User: A tryptophan sits in a loop of my target, a Rieske (2Fe-2S) protein from Nocardia, where a nanobody is modelled to bind.

Target: MNTSGEAIEFDPDSVRRAPRAVWPDTFQATANGRHYAIFRSGAKSFAVERFCPHKGADLTRRGLPDFGLGVVTCLAHAHAYRLSDGACTRADSCKVLPVFPVDPTMPTPTEPEETT

Starting nanobody: QVQLVESGGGLVQAGGSLRLSCGASGTISSFLLMGWYRQASGKQRELVASITRSGSTNYADSVKGRFTISRDNAKNTVYLQMNSLKPEDTAVYYCKAIRSSYSDYVEYWGQGTQVTVSS

Predicted complex (target, then binder):
């Protein structure tokens, strides 16, 4: 989580539900020329840079948050990052994945509607 | 190999309740994510609910407040308590589970159980 507490202001209309995400409430977005993955569970949410710092796996597909454990896991190689400081939790420590708060008023895209 | 087996489906009157269960056969493994999806006739399969190892949940908007997902790690089982059932909840309900792997995750699906809600 960002120590300043300020949420990222994403580019207008850039927030989209991520296709093929392991975690259903996963979104992709952009801000200031960077790409982000956003994870939500009820009222809780956070963002990370989209690509895992280990080997670049797309976290909008392979990211799995666990808010009770306080981690997000990249399922490509099972690297878990603490939501509090972005530190990798494996014994063979990898790079940091910075974690950012998300504005709780951020609009979420509706799921595609089945036609009648 | 791991197989997921659903049970608890059936026919119920609108306003009624059902409890679905999904157990993993074979060696108990640590699933990072378990969940329920459903598919009504002529529609795409949709998320109903999912739950992480620590109990973090995600629900479809259409079921919030009526359905509750839970898991029993000692029994390697995930449950879906469905209350205040409506005819639009009629569907085949599928169990899903995900475990980690060193090269990628592995995804398992059950065969499905029919839930029919009559008006």
């Amino acid at each position: 989580m960002n120590t300043s507490g300020e949420a990222i202001e994403f580019d207008p209309d850039s927030v989209r539900r991520a296709p093929r995400a392991v975690w259903p409430d996963t979104f992709q977005a952009t801000a200031n020329g960077r790409h982000y993955a956003i994870f939500r569970s009820g009222a809780k949410s956070f963002a990370v840079e989209r690509f895992c710092p280990h080997k670049g796996a797309d976290l909008t597909r392979r990211g799995l948050p666990d808010f009770g454990l306080g981690v997000v896991t990249c399922l490509a190689h099972a690297h878990a990052y603490r939501l509090s400081d972005g530190a990798c939790t494996r014994a063979d420590s990898c790079k940091v994945l910075p974690v950012f708060p998300v504005d709780p008023t951020m609009p979420t895209p509706t799921e595609p509607e089945e036609t009648t | 190999q791991v197989q997921l087996v659903e049970s608890g489906g059936g026919l119920v009157q609108a306003g009624g309740s059902l409890r679905l269960s999904c157990g993993a056969s074979g060696t108990i493994s640590s699933f990072l994510l378990m969940g329920w999806y459903r598919q009504a006739s002529g529609k795409q399969r949709e998320l109903v609910a999912s739950i992480t190892r620590s109990g973090s949940t995600n629900y479809a908007d259409s079921v919030k407040g009526r359905f509750t997902i839970s898991r029993d790690n000692a029994k390697n089982t995930v449950y879906l308590q469905m209350n205040s059932l409506k005819p639009e909840d009629t569907a085949v309900y599928y169990c899903k589970a995900i475990r980690s792997s060193y090269s990628d995750y592995v995804e398992y699906w059950g065969q499905g159980t029919q839930v029919t809600v009559s008006s």

How does the site look?

Reply: The target's Trp23 lies between Val22 and Pro24, and the site includes Arg62 in a helix and Leu64 and Asp66 in a strand. Every structure and outcome here is computed, with nothing measured experimentally. Nanobody numbering is sequential, and each variant is compared with the template, the best design so far.

User: The binder's Asn58, in CDR2, packs on the target's Trp23 and Asp25 and hydrogen-bonds to Asp25. What does N58R do to engagement?

Reply: Engagement is probably weaker, and the template stays. No reliable pose emerges. Arginine could in principle pair with Asp25, but may be too long here.

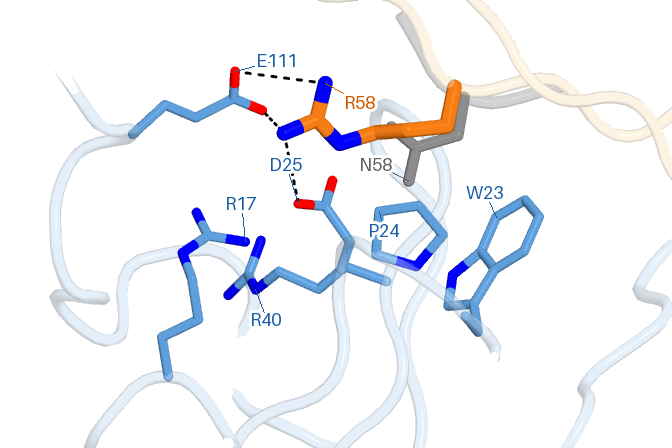
N58R near the target's Trp23, Pro24 and Asp25, with the old side chain gray, the new one orange and target residues blue. These views use one predicted model apiece and draw its polar contacts as dashes; a bond that most other predictions lack is treated as absent in the text.

User: The binder's Ser56 hydrogen-bonds to the backbone of the target's Phe67 and Gly68. Does S56P make the association less stable?

Reply: Yes, much less stable in the prediction, with no dependable pose. Proline lacks a hydroxyl for those bonds and may also distort CDR2.

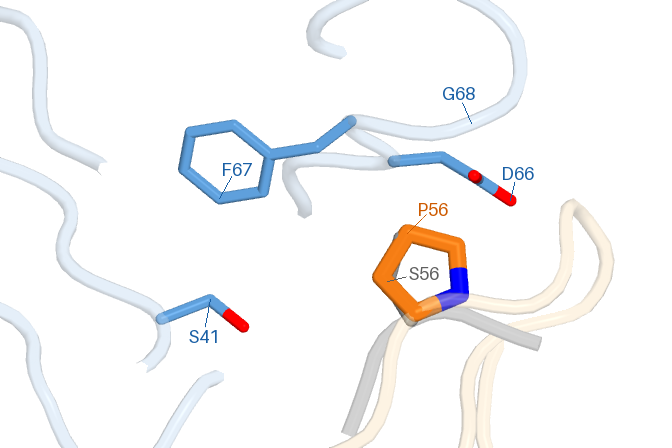
S56P overlaid on the template's pose, by the target's Phe67 and Gly68.

User: The binder's Leu33, in CDR1, rests on the target's Trp23 and Leu64. Does binding survive L33I intact?

Reply: No, predicted binding weakens sharply, and the binder cannot be placed with confidence. Isoleucine is similarly hydrophobic but branches nearer the backbone, so shape seems to matter.

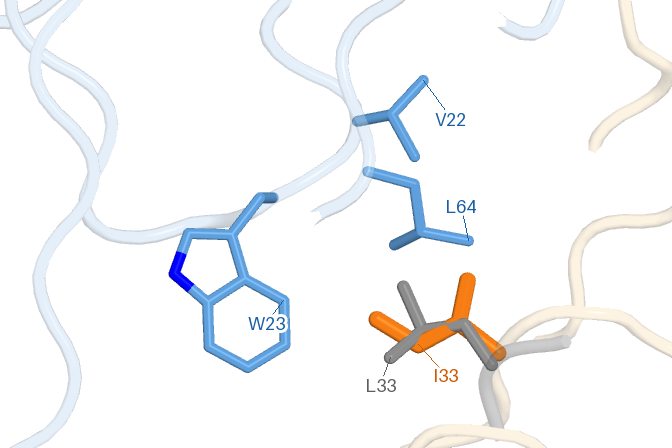
L33I beside the target's Val22, Trp23 and Leu64.

User: What would L33Y, at that same contact with Trp23 and Leu64, do to engagement?

Reply: It is probably far weaker, again without a trustworthy pose. The ring may be too bulky for a space that suits leucine, which stays.

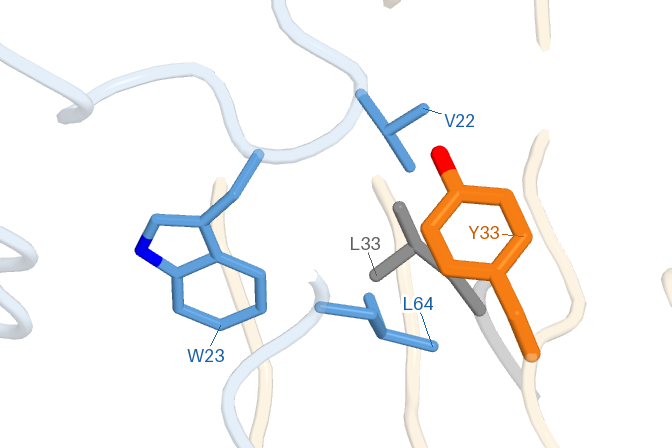
L33Y beside the target's Val22, Trp23 and Leu64.

User: The binder's Thr52 packs against the target's Trp23 and Asp66 and hydrogen-bonds to Asp66. Is T52N destabilizing?

Reply: Yes, the complex is predicted to be far less stable, and its pose is uncertain. Asparagine can hydrogen-bond, but probably cannot reproduce threonine's compact pairing of hydroxyl and methyl.

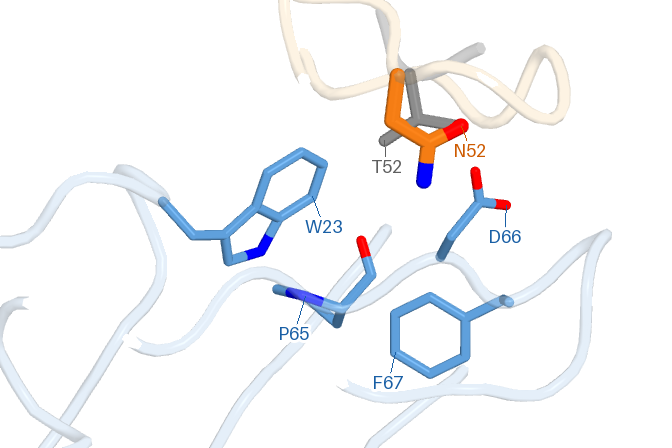
T52N overlaid on the template's pose, by the target's Trp23 and Asp66.

User: Back at the binder's Ser56, bonded to the target's Phe67 and Gly68 backbone, does binding hold up with S56T?

Reply: Yes, it is predicted to improve, and this variant becomes the template. Thr56 keeps both bonds, adds one to the target's Asp66, and packs on Trp23 and Phe67. The extra methyl likely supplies packing while the hydroxyl keeps its role.

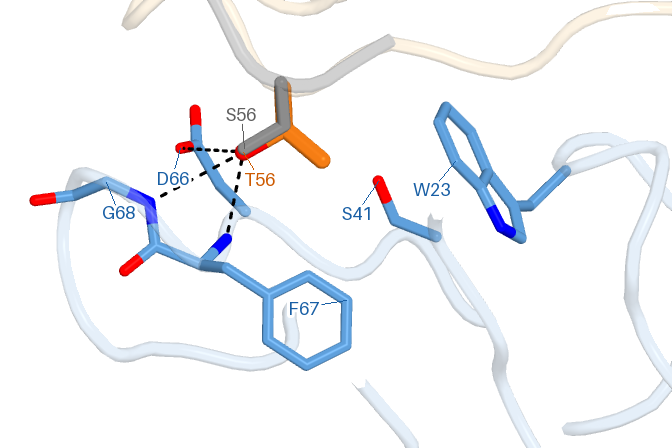
S56T among the target's Trp23, Asp66, Phe67 and Gly68.

User: In this template, the binder's Asn58 lies against the target's Trp23 and Asp25. Predict the effect of N58A.

Reply: Engagement is probably much weaker, so Asn58 stays. No convincing pose is found. This template may depend on the contacts that the longer side chain makes.

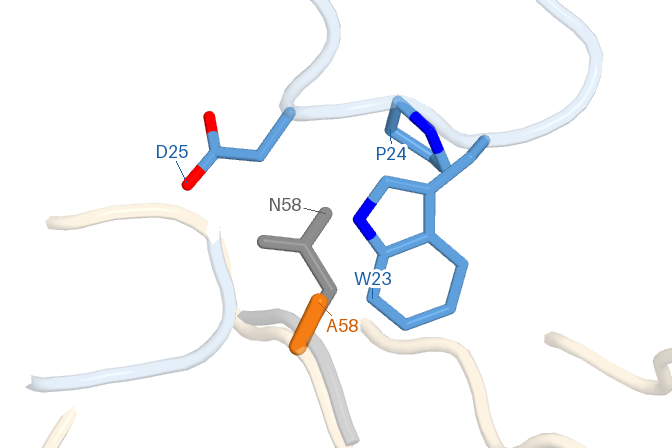
N58A overlaid on the template's pose, by the target's Trp23, Pro24 and Asp25.

User: The binder's Asp104, in CDR3, forms a salt bridge with the target's Arg62 and a backbone-to-backbone hydrogen bond with Ala76. Does D104N loosen the association?

Reply: Yes, greatly, in the model. Asn104 keeps the backbone bond and hydrogen-bonds to Arg62, but the salt bridge goes, as does the binder's Leu33 contact with the target's Val22. Since the shape hardly changes, the charge is probably what matters.

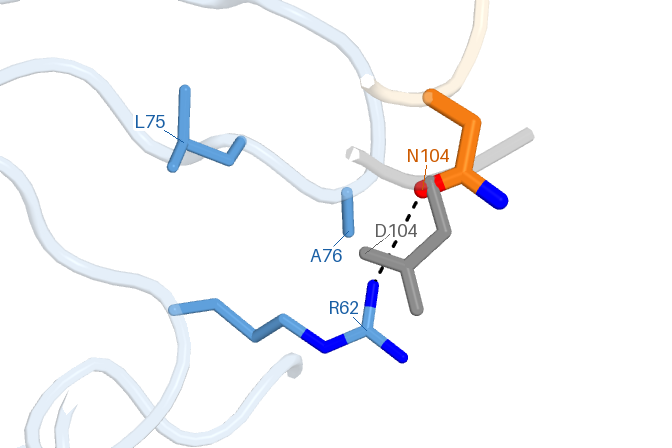
D104N near the target's Arg62, Leu75 and Ala76.

User: Is binding preserved when D104R replaces that same partner of Arg62 and Ala76?

Reply: No, it is expected to weaken severely, and no pose is credible. A positive charge facing the target's Arg62 would likely turn attraction into repulsion.

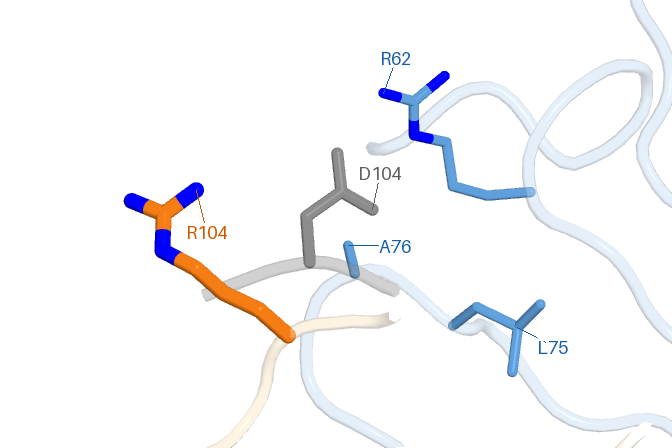
D104R overlaid on the template's pose, by the target's Arg62 and Ala76.

User: The binder's Thr56 packs on the target's Trp23 and Phe67 and bonds to Asp66 and the Phe67 and Gly68 backbone. How does T56N affect engagement?

Reply: It probably falls a long way, with the pose unresolved. Serine and threonine both offer a hydroxyl close to the backbone, and asparagine's amide may reach too far to stand in for it.

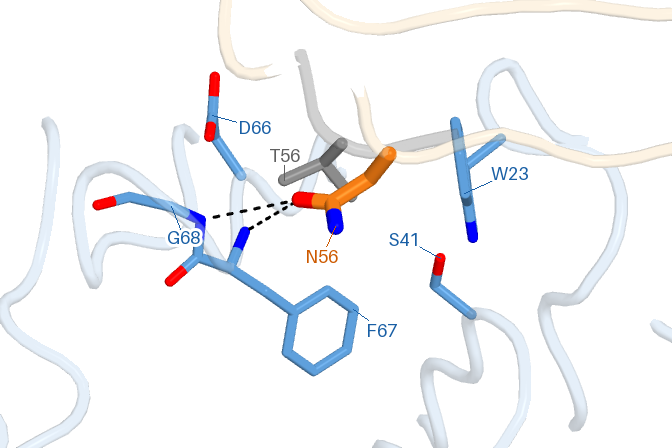
T56N among the target's Trp23, Asp66, Phe67 and Gly68.

User: The binder's Ser54 hydrogen-bonds to the target's Asp66 through both backbone and side chain, bonds to the Gly68 backbone, and packs on Gly68 and Leu69. Does S54P reduce stability?

Reply: Yes, predicted stability drops steeply. The binder takes a different pose, with Pro54 only grazing the target's Ser41. Proline has neither a backbone NH nor a hydroxyl, which likely dismantles the network around Asp66.

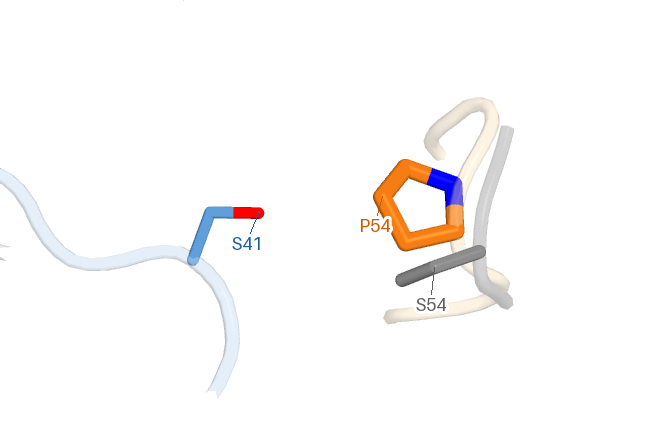
S54P near the target's Ser41, with the old binder laid onto the new pose.

User: The binder's Arg53 only brushes the target's Asp66. Does binding withstand R53F?

Reply: Yes, and the prediction improves, making this the template. Phe53 also just brushes Asp66, while the binder's Ile98 loses contact with the target's Val22. These contacts don't explain the gain.

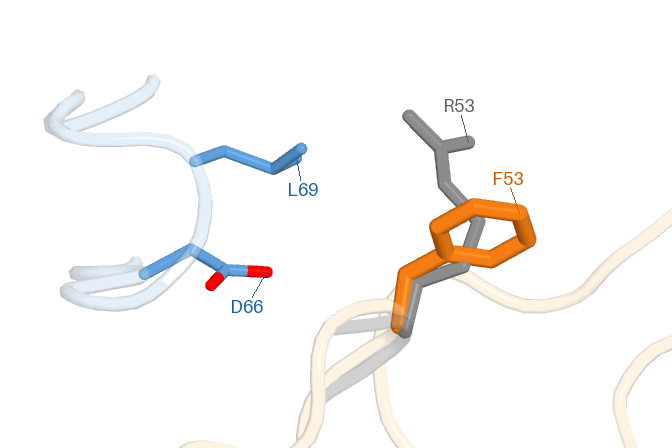
R53F near the target's Asp66 and Leu69.

User: With Phe53 in place, the binder's Asn58 packs on the target's Trp23, Pro24 and Asp25. What is the forecast for N58A now?

Reply: Engagement is probably stronger, and the substitution joins the template. Ala58 keeps Trp23 and Pro24 but leaves Asp25, and the binder's Ser50 gains contact with Pro24. A small side chain may let this face settle closer. The same substitution fared far worse before R53F, so its value seems to depend on that background.

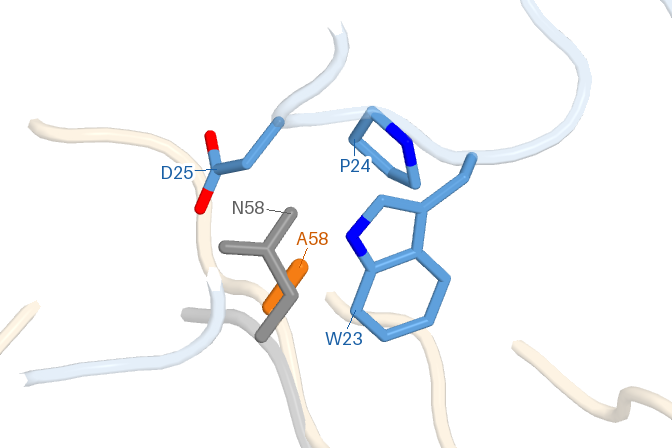
N58A beside the target's Trp23, Pro24 and Asp25.

User: The binder's Ser50 now sits against the target's Pro24. Does S50T make the complex less stable?

Reply: Yes, according to the prediction. Thr50 reaches Trp23 as well as Pro24, but the binder's Leu33 loses the target's Val22, and its Tyr105 loses a backbone bond to the target's Leu75. The added methyl may nudge the binder out of position.

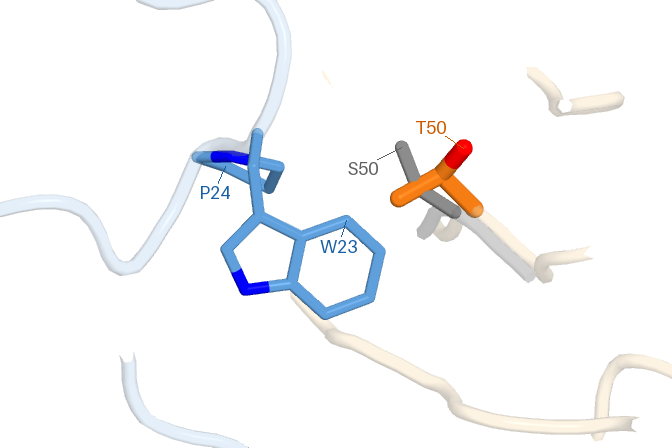
S50T beside the target's Trp23 and Pro24.

User: The binder's Asp104 still pairs with the target's Arg62 and Ala76. Does binding come through D104L intact?

Reply: No, modelled binding is much weaker. The pose shifts and Leu104 makes no lasting contact. The binder's Leu32, Leu33 and Tyr105 also lose their respective links to the target's Leu64, Val22 and Leu75 backbone. All three replacements here remove the negative charge, suggesting the salt bridge anchors the wider interface.

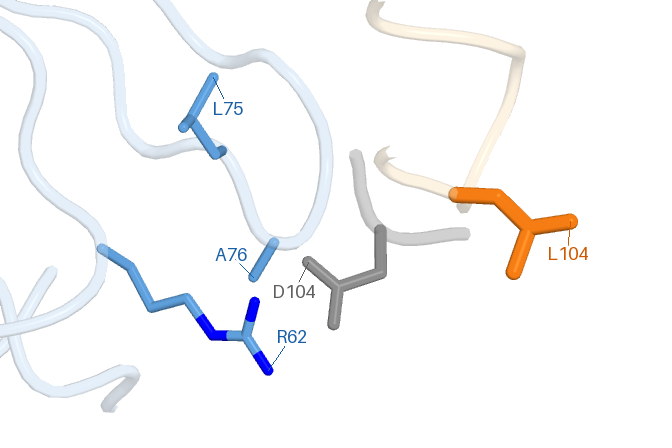
D104L near the target's Arg62, Leu75 and Ala76.

User: Next door, the binder's Ser103 makes glancing contact with the target's Ala76. What should S103P do to engagement?

Reply: Probably weaken it. Pro103 skims the target's Leu75, Ala76 and His77 without packing firmly. The contacts give no clear reason, though proline may restrict the backbone beside Asp104.

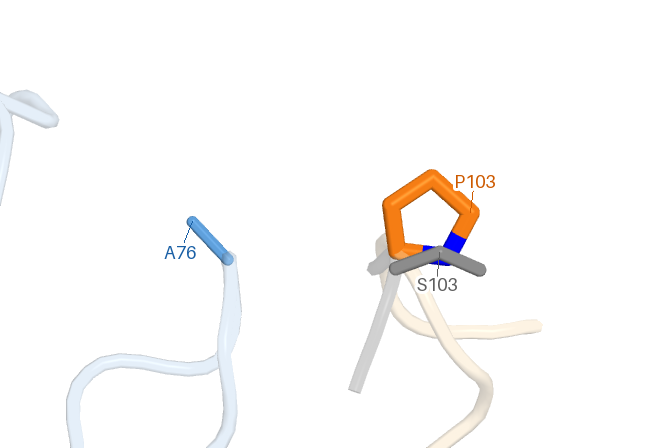
S103P beside the target's Ala76.

User: The binder's Leu32 packs on the target's Leu64. Is the association less stable with L32D?

Reply: Yes, far less, as computed. Asp32 moves onto the target's Leu75, and the binder's Ser50, Thr52 and Ile98 pick up the target's Trp23, Leu64 and Val22, respectively. But the binder's Asp104 loses both Arg62 and Ala76, and its Tyr105 leaves Val22. A charge on this hydrophobic patch probably forces a costly rearrangement.

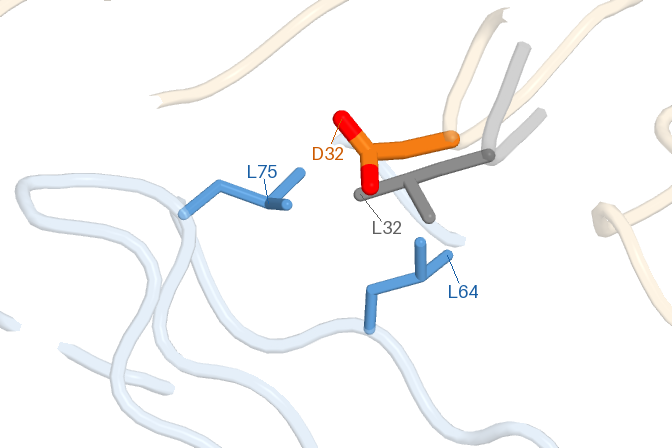
L32D near the target's Leu64 and Leu75.

User: Does binding tolerate L32G at that same Leu64 contact?

Reply: No, it is predicted to weaken greatly. Gly32 hardly reaches the target's Leu64, and the binder's Leu33 loses Val22. Since glycine adds no charge, the loss of hydrophobic packing likely matters in both variants.

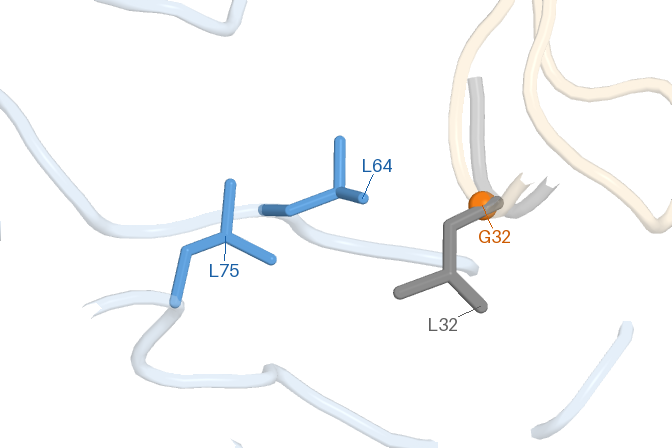
L32G near the target's Leu64 and Leu75.

User: Returning to the binder's Ser50, against the target's Pro24, what does S50Y mean for engagement?

Reply: It is probably weaker, so serine stays. Tyr50 packs on Trp23 and Pro24, while the binder's Leu33 loses the target's Val22. As with threonine, extra bulk seems to gain one contact at a neighbour's expense.

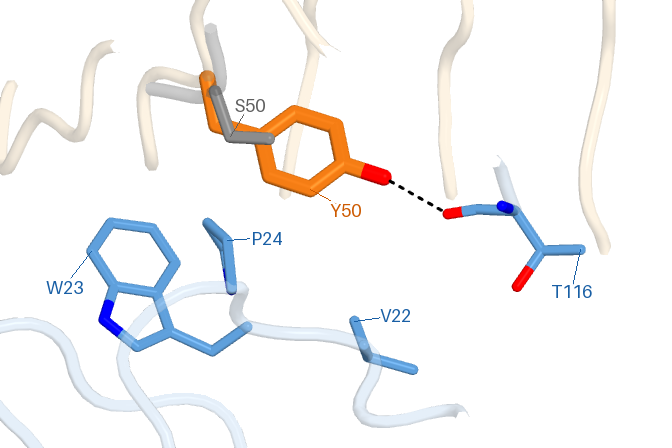
S50Y beside the target's Val22, Trp23 and Pro24.

User: Which design is best overall?

Reply: The one carrying S56T, R53F and N58A. It is predicted to bind far better than the start, with a confidently modelled interface.

Final nanobody: QVQLVESGGGLVQAGGSLRLSCGASGTISSFLLMGWYRQASGKQRELVASITFSGTTAYADSVKGRFTISRDNAKNTVYLQMNSLKPEDTAVYYCKAIRSSYSDYVEYWGQGTQVTVSS

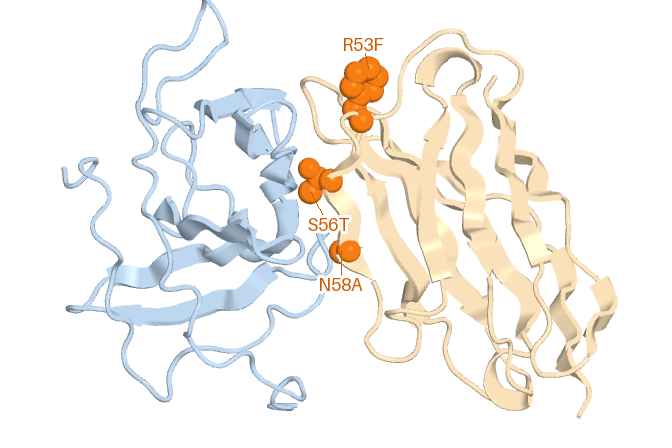
The final complex, with the target pale blue, the binder pale orange and side chains that differ from the start as orange spheres.

User: What does this target want from a binder?

Reply: The predictions favor close hydrophobic packing on the target's Val22, Trp23, Pro24 and Leu64. Leucines at binder positions 32 and 33 supply much of it, with Leu47 and Tyr105 contributing, though those two are untested.

Along the target's Asp66, Phe67 and Gly68, they favor small hydroxyl side chains: the binder's Thr52, Ser54 and Thr56. Opposite the target's Arg62, they favor a negative charge, Asp104, with CDR3 backbone bonds to Leu75 and Ala76 alongside. Near the target's Pro24, the binder does best with small residues, Ser50 and Ala58, although alanine helps only once Phe53 is present.

The changes to avoid, by these predictions, are proline at binder positions 54, 56 or 103, asparagine at 52 or 56, arginine at 58, extra bulk at 50, reshaping Leu33, shrinking or charging Leu32, and removing the charge at 104.